Editing a nanobody against a PadR-family regulator

The site on this target, a PadR N-terminal domain-containing transcription regulator from Alphaproteobacteria, posed a problem of mixed chemistry. A largely helical surface placed proline, methionine and tyrosine side chains right beside arginine, aspartate and glutamate. A binder had to cover the nonpolar patch while offering partners to the charged groups that it partly shut off from water.

The target sequence was: MKRNRPLSSQAQDLLAILASAPNDWCYGYELMKATGIKSGTLYPVLMRLDERGLLESKWTPPDVEGKPPRHAYRLTDAGLKAAREVKASSPTLTSFKEQTA

The starting nanobody (VHH) was: QVQLQESGGGLVQAGGSLRLSCAASGSSISDYYAGWYRQAPGKQREFVAISGNGKTMYAGSVKGRFTISRDNAKNTVYLQMNSLEPEDTAVYYCNVADDENEYWGQGTQVTVSA

The predicted pose of the binder on its target:
């Protein structure tokens, strides 16, 4: 509901992971694996990022026919800006650089 | 402190419906994200639905069939489950969470027979 600024460590981790591949759409289970965040914490944080305009989501068709569609997540332009500001103040995030090539 | 109690599970035939309830006590849940998760035998707990600040998200496997809602006057979260399939068989858990806290119920069994 509120624009409140302590940014939790879980939210920072999510921003960093999503910003490391900004053109790719990520799924919840991949985010849990990459961050160690459990689903009961992950989805509330995703909702908070979405309501702040930092995150966008869409339904994607599955790679395998007959499976249900997947809910995918990506940062908005505002989310990318926020992620850069977190990264600039948090050098421990350097290990997430450049996994897409 | 929030304590959660799920109810409304049971045995139902494929194509049927159930309504799960999650009664909260101790504190109001109006400022929490509320969600439903499920765990089938031999599988990891998986996300089903979440609600907060006028928005909802659903797992793809339940989209269009399940509806999360809440009644703040009763401090209760609901999951309406329609068009149930055998693959929906699981223990369903209610969860409420904010940035610092999360609380879980004990779970209620849903069994969908062919």
């Amino acid at each position: 509901m509120k624009r409140n600024r302590p940014l939790s460590s879980q939210a920072q981790d999510l921003l960093a992971i999503l910003a490391s591949a900004p053109n790719d759409w990520c799924y919840g289970y991949e985010l849990m694996k990459a961050t160690g965040i459990k689903s009961g914490t992950l989805y509330p944080v995703l909702m908070r990022l979405d309501e702040r305009g930092l995150l966008e989501s869409k339904w994607t068709p599955p790679d395998v026919e007959g499976k249900p569609p997947r809910h995918a997540y990506r940062l908005t332009d505002a989310g990318l800006k926020a992620a850069r500001e977190v990264k600039a103040s948090s050098p421990t995030l350097t290990s997430f650089k450049e996994q897409t090539a | 402190q929030v304590q959660l109690q799920e109810s409304g599970g049971g045995l139902v035939q494929a194509g049927g419906s159930l309504r799960l309830s999650c009664a909260a006590s101790g504190s109001s849940i109006s400022d929490y994200y509320a969600g439903w998760y499920r765990q089938a035998p031999g599988k990891q707990r998986e996300f089903v639905a979440i609600s907060g600040n006028g928005k909802t998200m659903y797992a793809g496997s339940v989209k269009g069939r399940f509806t999360i809602s809440r009644d703040n006057a009763k401090n209760t979260v609901y999951l309406q489950m329609n068009s149930l399939e055998p693959e929906d068989t699981a223990v369903y858990y209610c969860n409420v969470a904010d940035d610092e806290n999360e609380y879980w119920g004990q779970g209620t069994q849903v069994t969908v027979s062919a």

All structures and binding effects described here came from computational prediction, and none was measured at the bench. Residues are numbered sequentially along each chain, without an antibody numbering scheme.

At the start, the binder's Tyr33 (CDR1), Ile50 and Met57 (CDR2) together covered the target's Tyr43, Pro44 and Met47, with framework residues extending the contact. Around them, binder Tyr33 and Asn53 hydrogen-bonded to target Glu51, while binder Lys55 and Asp99 formed salt bridges with target Asp50 and Arg48, respectively. Every edit below was made in the binder.

Step 1. Ser51Ala, in CDR2, raised predicted affinity sharply over the starting design and became the running best. Both serine and alanine only grazed the target's Met47, so the direct contact did not explain the gain. Nearby, binder Asn53 traded its side-chain hydrogen bond and packing with target Glu51 for a backbone hydrogen bond, and binder Met57 gained contact with target Asp50. Removing the hydroxyl may have let the loop settle differently.

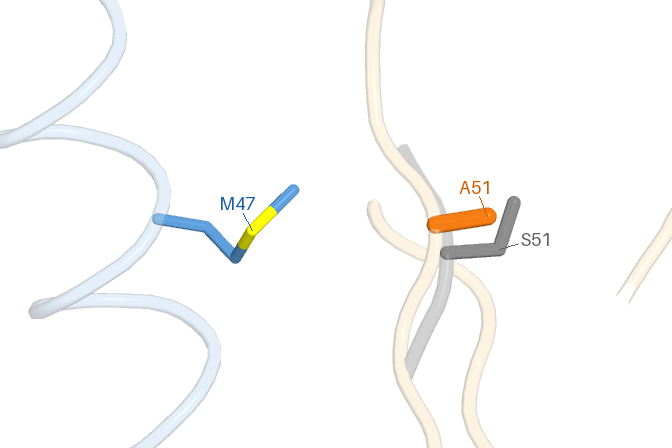
Ser51Ala beside target Met47, with the old side chain in gray, the new one in orange and target residues in blue. The close-ups each come from a single predicted structure, whose polar contacts are dashed; the description keeps to bonds found in a majority of the models.

Step 2. Met57Asp, also in CDR2, was predicted to diminish binding greatly. The methionine had lain against the target's Leu46, Met47, Asp50 and Tyr73, whereas the aspartate variant could not be placed reliably on the target. A short carboxylate was probably a poor match for this mostly nonpolar surface, particularly with the target's Asp50 close enough to repel it.

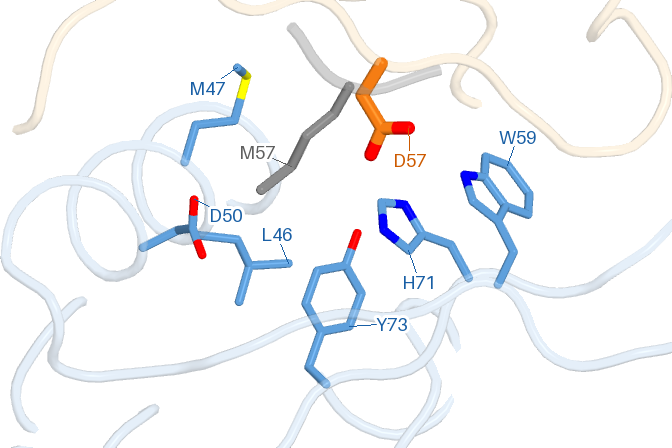
Met57Asp with target Leu46, Met47, Asp50, Trp59, His71 and Tyr73.

Step 3. With Met57Ala, predicted affinity fell far below that of the running best. Again no dependable binding mode emerged. Alanine brought no charge, so repulsion could not be the whole story at this position. The likelier common cause was loss of the long, flexible side chain that reached from the target's helix across to Tyr73 on its strand.

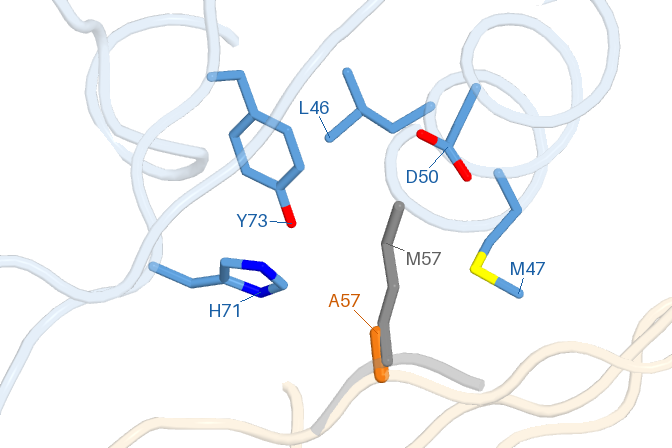
Met57Ala with target Leu46, Met47, Asp50, His71 and Tyr73.

Step 4. Asp99Tyr, in CDR3, was far inferior by the score. In the running best, the aspartate formed salt bridges with the target's Arg5 and Arg48 and also rested against the latter. The tyrosine variant had no well-defined position on the target. An aromatic ring can stack on arginine, but here it apparently could not replace a compact negative charge shared between two positive ones.

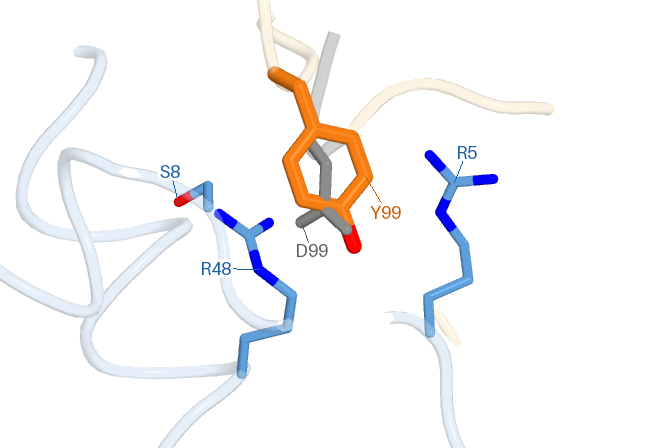
Asp99Tyr with target Arg5, Ser8 and Arg48.

Step 5. Gly52Phe + Lys55Ile + Asp99Leu was predicted to diminish binding severely, and the model could not settle on a complex. Nonpolar side chains replaced both Lys55, the partner of target Asp50, and Asp99, the partner of target Arg5 and Arg48. A large ring also went into CDR2 where glycine had only skimmed target Met47 and Glu51. Lost charge pairing and crowding were both plausible causes, and this variant could not separate them.

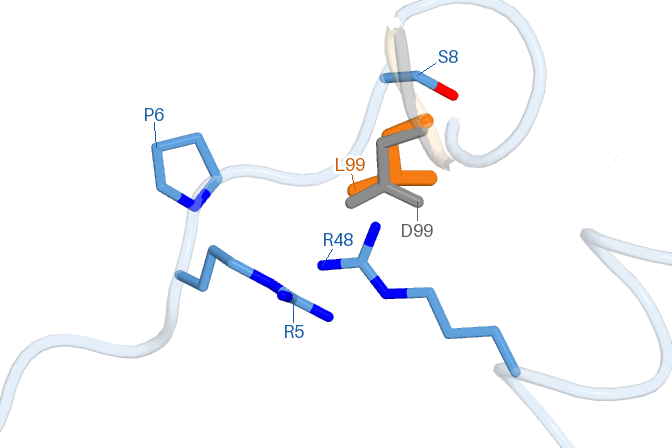
Asp99Leu, with the variant laid onto the earlier design's pose, alongside target Arg5, Pro6, Ser8 and Arg48.

Step 6. Ile50Leu + Ala51Tyr + Met57Leu, all in CDR2, brought a large fall in predicted affinity. Binder Leu50 kept isoleucine's contacts with target Tyr43, Pro44 and Met47, and Tyr51 made no consistent contact. Binder Leu57 touched only target His71, giving up Leu46, Met47, Asp50 and Tyr73. Elsewhere, binder Tyr37 and Glu102 gained hydrogen bonds to the target's backbone, Asn53 returned to a side-chain bond with target Glu51, and Tyr33 stopped packing on that glutamate. The reduced coverage at position 57 fitted the earlier methionine replacements, although the other edits may have shared the blame.

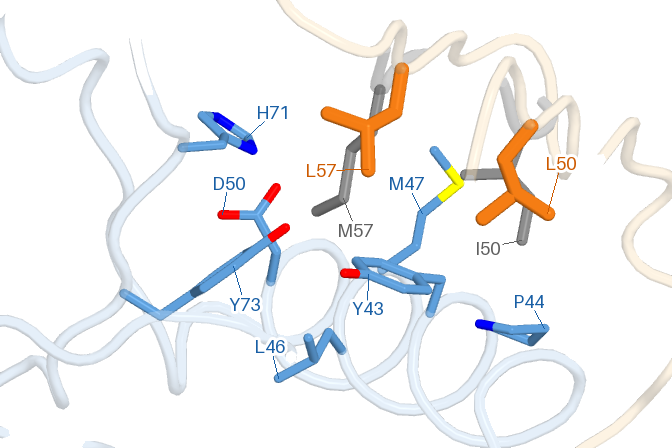
Met57Leu and Ile50Leu with target Tyr43, Pro44, Leu46, Met47, Asp50, His71 and Tyr73.

Step 7. For Tyr33Trp, in CDR1, predicted affinity dropped steeply. The tyrosine had sat against the target's Pro44, Met47, Arg48 and Glu51 and hydrogen-bonded to the glutamate. With tryptophan, the placement of the binder became uncertain. Indole is also aromatic and can donate a hydrogen bond, but its wider ring and differently placed donor probably did not suit the same space.

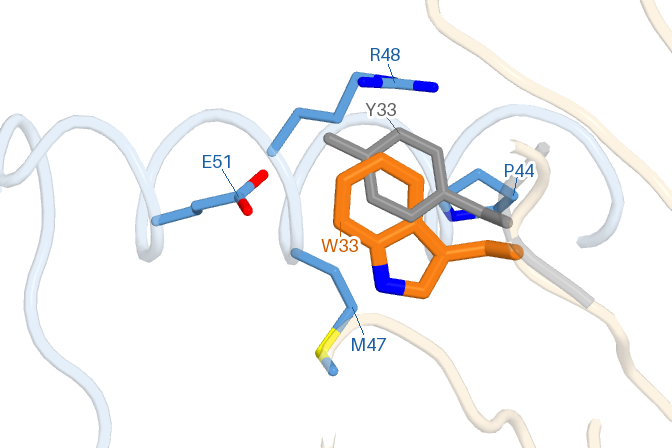
Tyr33Trp with target Pro44, Met47, Arg48 and Glu51.

Step 8. Tyr33Gly + Gly52Phe + Asn53Thr scored as greatly inferior to the running best and yielded no trustworthy complex. Glycine removed both the ring and the hydroxyl at position 33. Meanwhile, CDR2 gained bulk at position 52 and a branched side chain at 53, whose backbone had bonded to target Glu51. All three edits could have disturbed the surroundings of that glutamate, so none could be singled out.

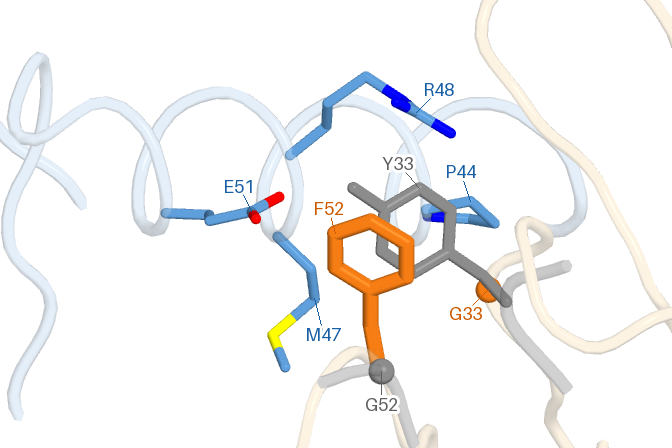
Tyr33Gly and Gly52Phe with target Pro44, Met47, Arg48 and Glu51.

Step 9. Tyr33Phe was predicted to diminish binding by a wide margin. Although the ring was retained, the model no longer found a convincing arrangement. The only chemical difference was the hydroxyl, which pointed to the hydrogen bond with target Glu51 as an important part of tyrosine's role. A carboxylate beside a nonpolar ring can lose water without getting a partner in return.

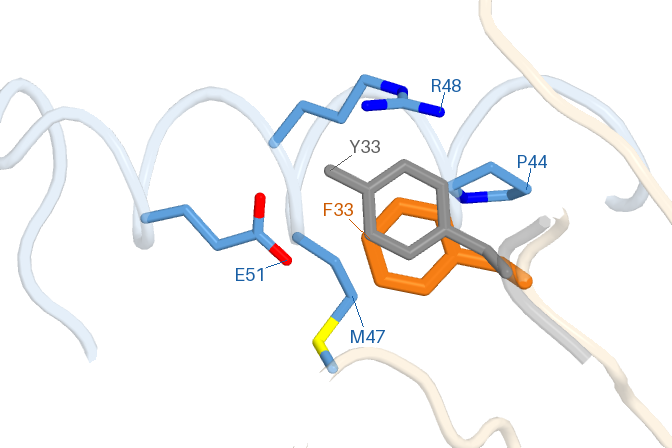
Tyr33Phe with target Pro44, Met47, Arg48 and Glu51.

Step 10. Predicted affinity fell heavily with Tyr33His + Gly52Arg + Asp99Asn, and the binding geometry was left unresolved. Histidine offered a shorter reach toward target Glu51 than tyrosine, and arginine added bulk and charge to CDR2. Asparagine kept roughly the shape of Asp99 but lacked the charge that had paired with target Arg5 and Arg48. Any of these changes could have contributed.

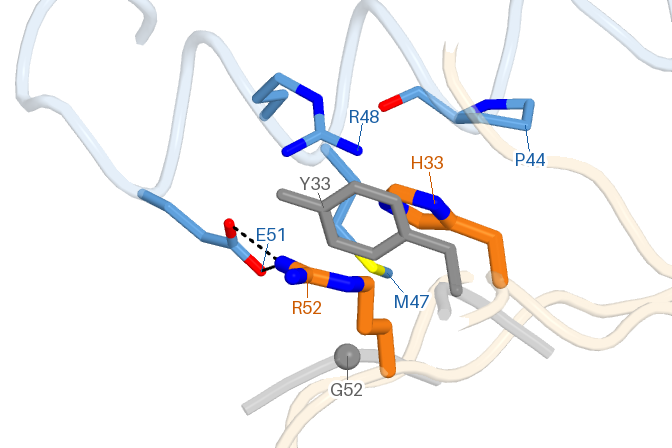
Tyr33His and Gly52Arg with target Pro44, Met47, Arg48 and Glu51.

Step 11. Tyr33Phe + Gly52Asp + Met57Val was also much inferior by the score, with no reliable complex to inspect. Tyr33Phe had already produced a large predicted loss alone, so little could be learned about its companions. In principle, aspartate near target Glu51 risked repulsion, and valine lacked methionine's reach toward target Leu46 and Tyr73.

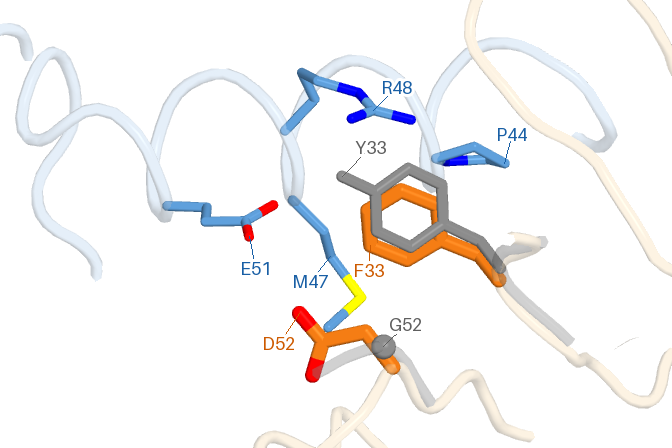
Tyr33Phe and Gly52Asp with target Pro44, Met47, Arg48 and Glu51.

Step 12. Glu102Gln, in CDR3, was predicted to boost binding and joined Ser51Ala in the running best. Both side chains hydrogen-bonded to the target's Thr41, so the contacts gave no clear reason for the improvement. One possibility was that a neutral amide supplied the same bond at a lower cost of shedding water than a carboxylate.

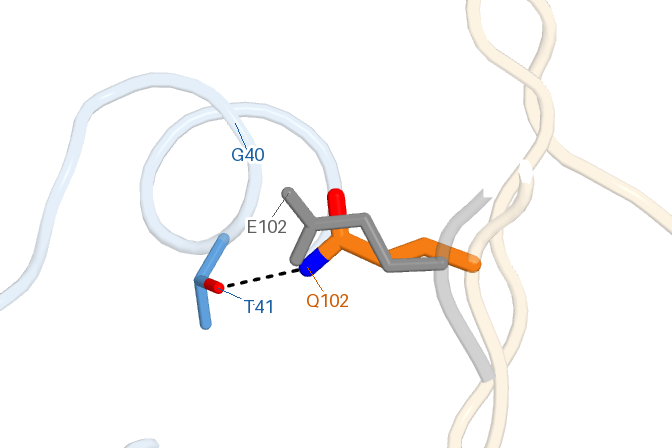
Glu102Gln with target Gly40 and Thr41.

Step 13. Thr56Trp, in CDR2, left predicted affinity essentially unchanged and was not kept at this step. Tryptophan, like threonine, made only marginal contact with the target's Met47. The position seemed to have room for a large side chain without putting the extra surface to use against the target.

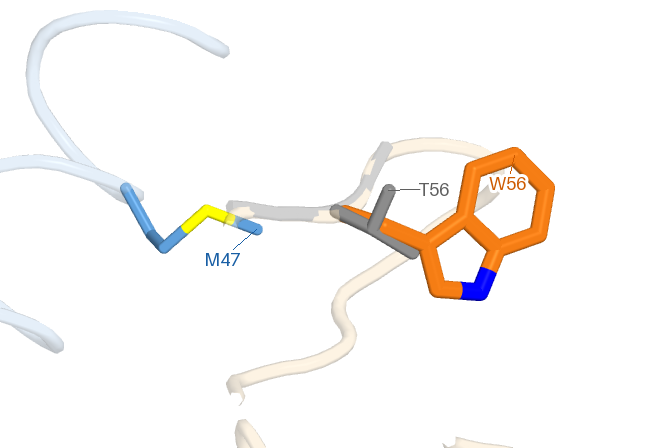
Thr56Trp beside target Met47.

Step 14. Tyr33Arg lowered predicted affinity, though less drastically than the earlier edits at this position. The arginine formed a salt bridge with target Glu51 and lay against Met47 and Arg48, but tyrosine's packing on Pro44 and Glu51 was gone. Giving the glutamate a partner may have preserved the binding mode. The missing ring and a positive charge beside target Arg48 could account for the shortfall.

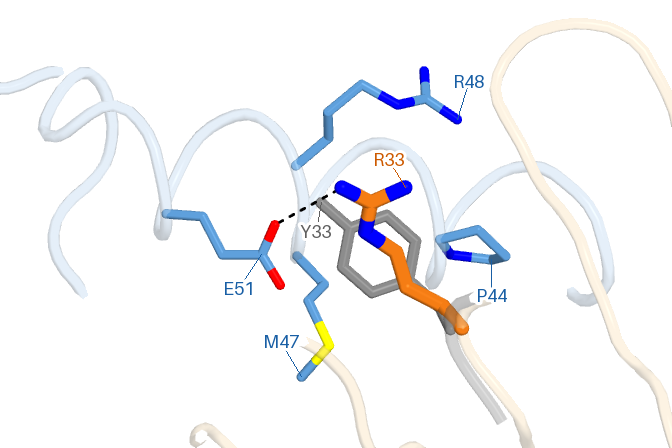
Tyr33Arg with target Pro44, Met47, Arg48 and Glu51.

Step 15. With Ala51Leu + Lys55Asn + Thr56Trp, predicted affinity rose, and all three CDR2 edits entered the running best. Binder Leu51 and Trp56 still only brushed target Met47. At position 55, lysine's salt bridge to target Asp50 gave way to asparagine's hydrogen bonds with Asp50 and the backbone of Met47, plus packing against that methionine. Binder Tyr33 lost its packing on target Glu51, and Asn53 lost its backbone bond to it. The close fit of the short amide was a plausible source of the gain, especially as Thr56Trp had been neutral alone, but neither Lys55Asn nor Ala51Leu was tested separately.

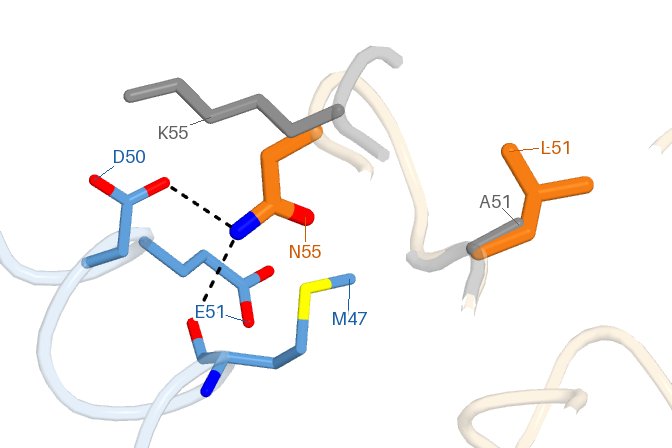
Lys55Asn and Ala51Leu with target Met47, Asp50 and Glu51.

Step 16. Tyr33Lys was inferior to the new running best by the score. Lysine formed a salt bridge with target Glu51 and kept contact with Pro44 and Met47, but not with Arg48. Binder Asn53 regained its backbone bond to target Glu51, and Asn55 came to rest against the same residue, without making up the difference. As with arginine, a flexible cation seemed to satisfy the glutamate while covering the helix less well than tyrosine.

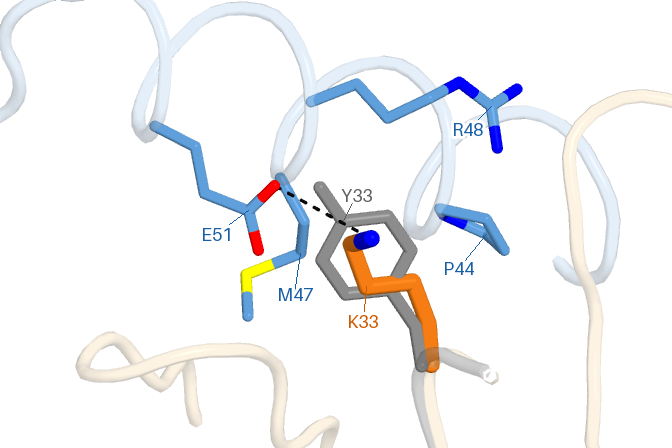
Tyr33Lys with target Pro44, Met47, Arg48 and Glu51.

Step 17. Tyr33Arg + Tyr58Met + Asp99Glu was predicted to diminish binding markedly, and no credible complex was obtained. Binder Tyr58, in CDR2, had been only in slight contact with target Trp59 and His71. Glutamate preserved the charge at position 99 but lengthened the side chain, possibly misaligning it with target Arg5 and Arg48. Tyr33Arg alone had been less damaging, which suggested that the other edits added to the loss, although that comparison involved an earlier running best.

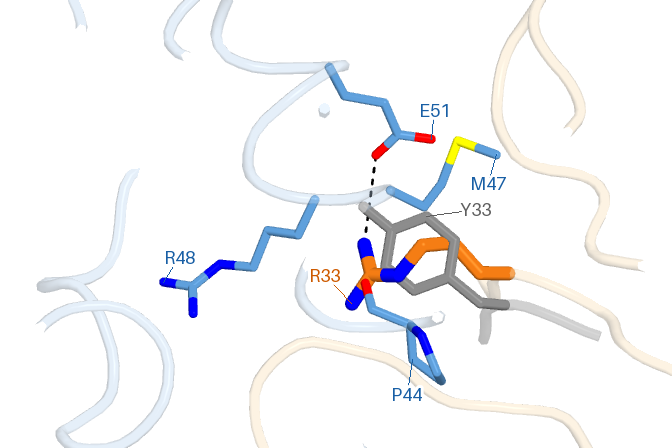
Tyr33Arg with target Pro44, Met47, Arg48 and Glu51.

The best design overall came from step 15 and differed from the start by Ser51Leu + Lys55Asn + Thr56Trp + Glu102Gln. Its predicted affinity was far higher than that of the starting nanobody, and its interface was modelled with confidence.

The final sequence was: QVQLQESGGGLVQAGGSLRLSCAASGSSISDYYAGWYRQAPGKQREFVAILGNGNWMYAGSVKGRFTISRDNAKNTVYLQMNSLEPEDTAVYYCNVADDENQYWGQGTQVTVSA

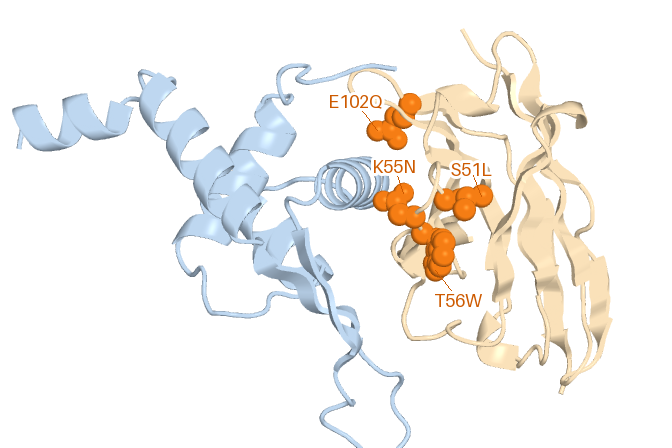
The whole final complex, with the target in pale blue, the binder in pale orange and the side chains that differ from the start as orange spheres.

For this target, the predictions favored keeping three binder side chains in particular. Tyr33 supplied a ring over the target's Pro44, Met47 and Arg48 along with a hydroxyl for Glu51. Met57 supplied long, flexible nonpolar coverage of target Leu46, Met47, His71 and Tyr73. Asp99 supplied a short negative side chain for target Arg5 and Arg48. Binder Ile50 and Ala97 added nonpolar contact around target Pro44, and framework Tyr37, Phe47, Ser61, Lys63 and Trp104 widened the footprint, though none of these was tested alone.

At the margins, the predictions favored neutral amides: binder Gln102 for target Thr41 and, less certainly, Asn55 for target Asp50 and the Met47 backbone. Binder position 51 did better with alanine than serine and accommodated leucine in combination, while position 56 tolerated bulk. The predictions argued against other aromatics or cations at 33, short or branched side chains at 57, and giving up the aspartate at 99. Replacing binder Gly52 also appeared only in variants that scored poorly, but always alongside other suspect edits, so that caution was weaker.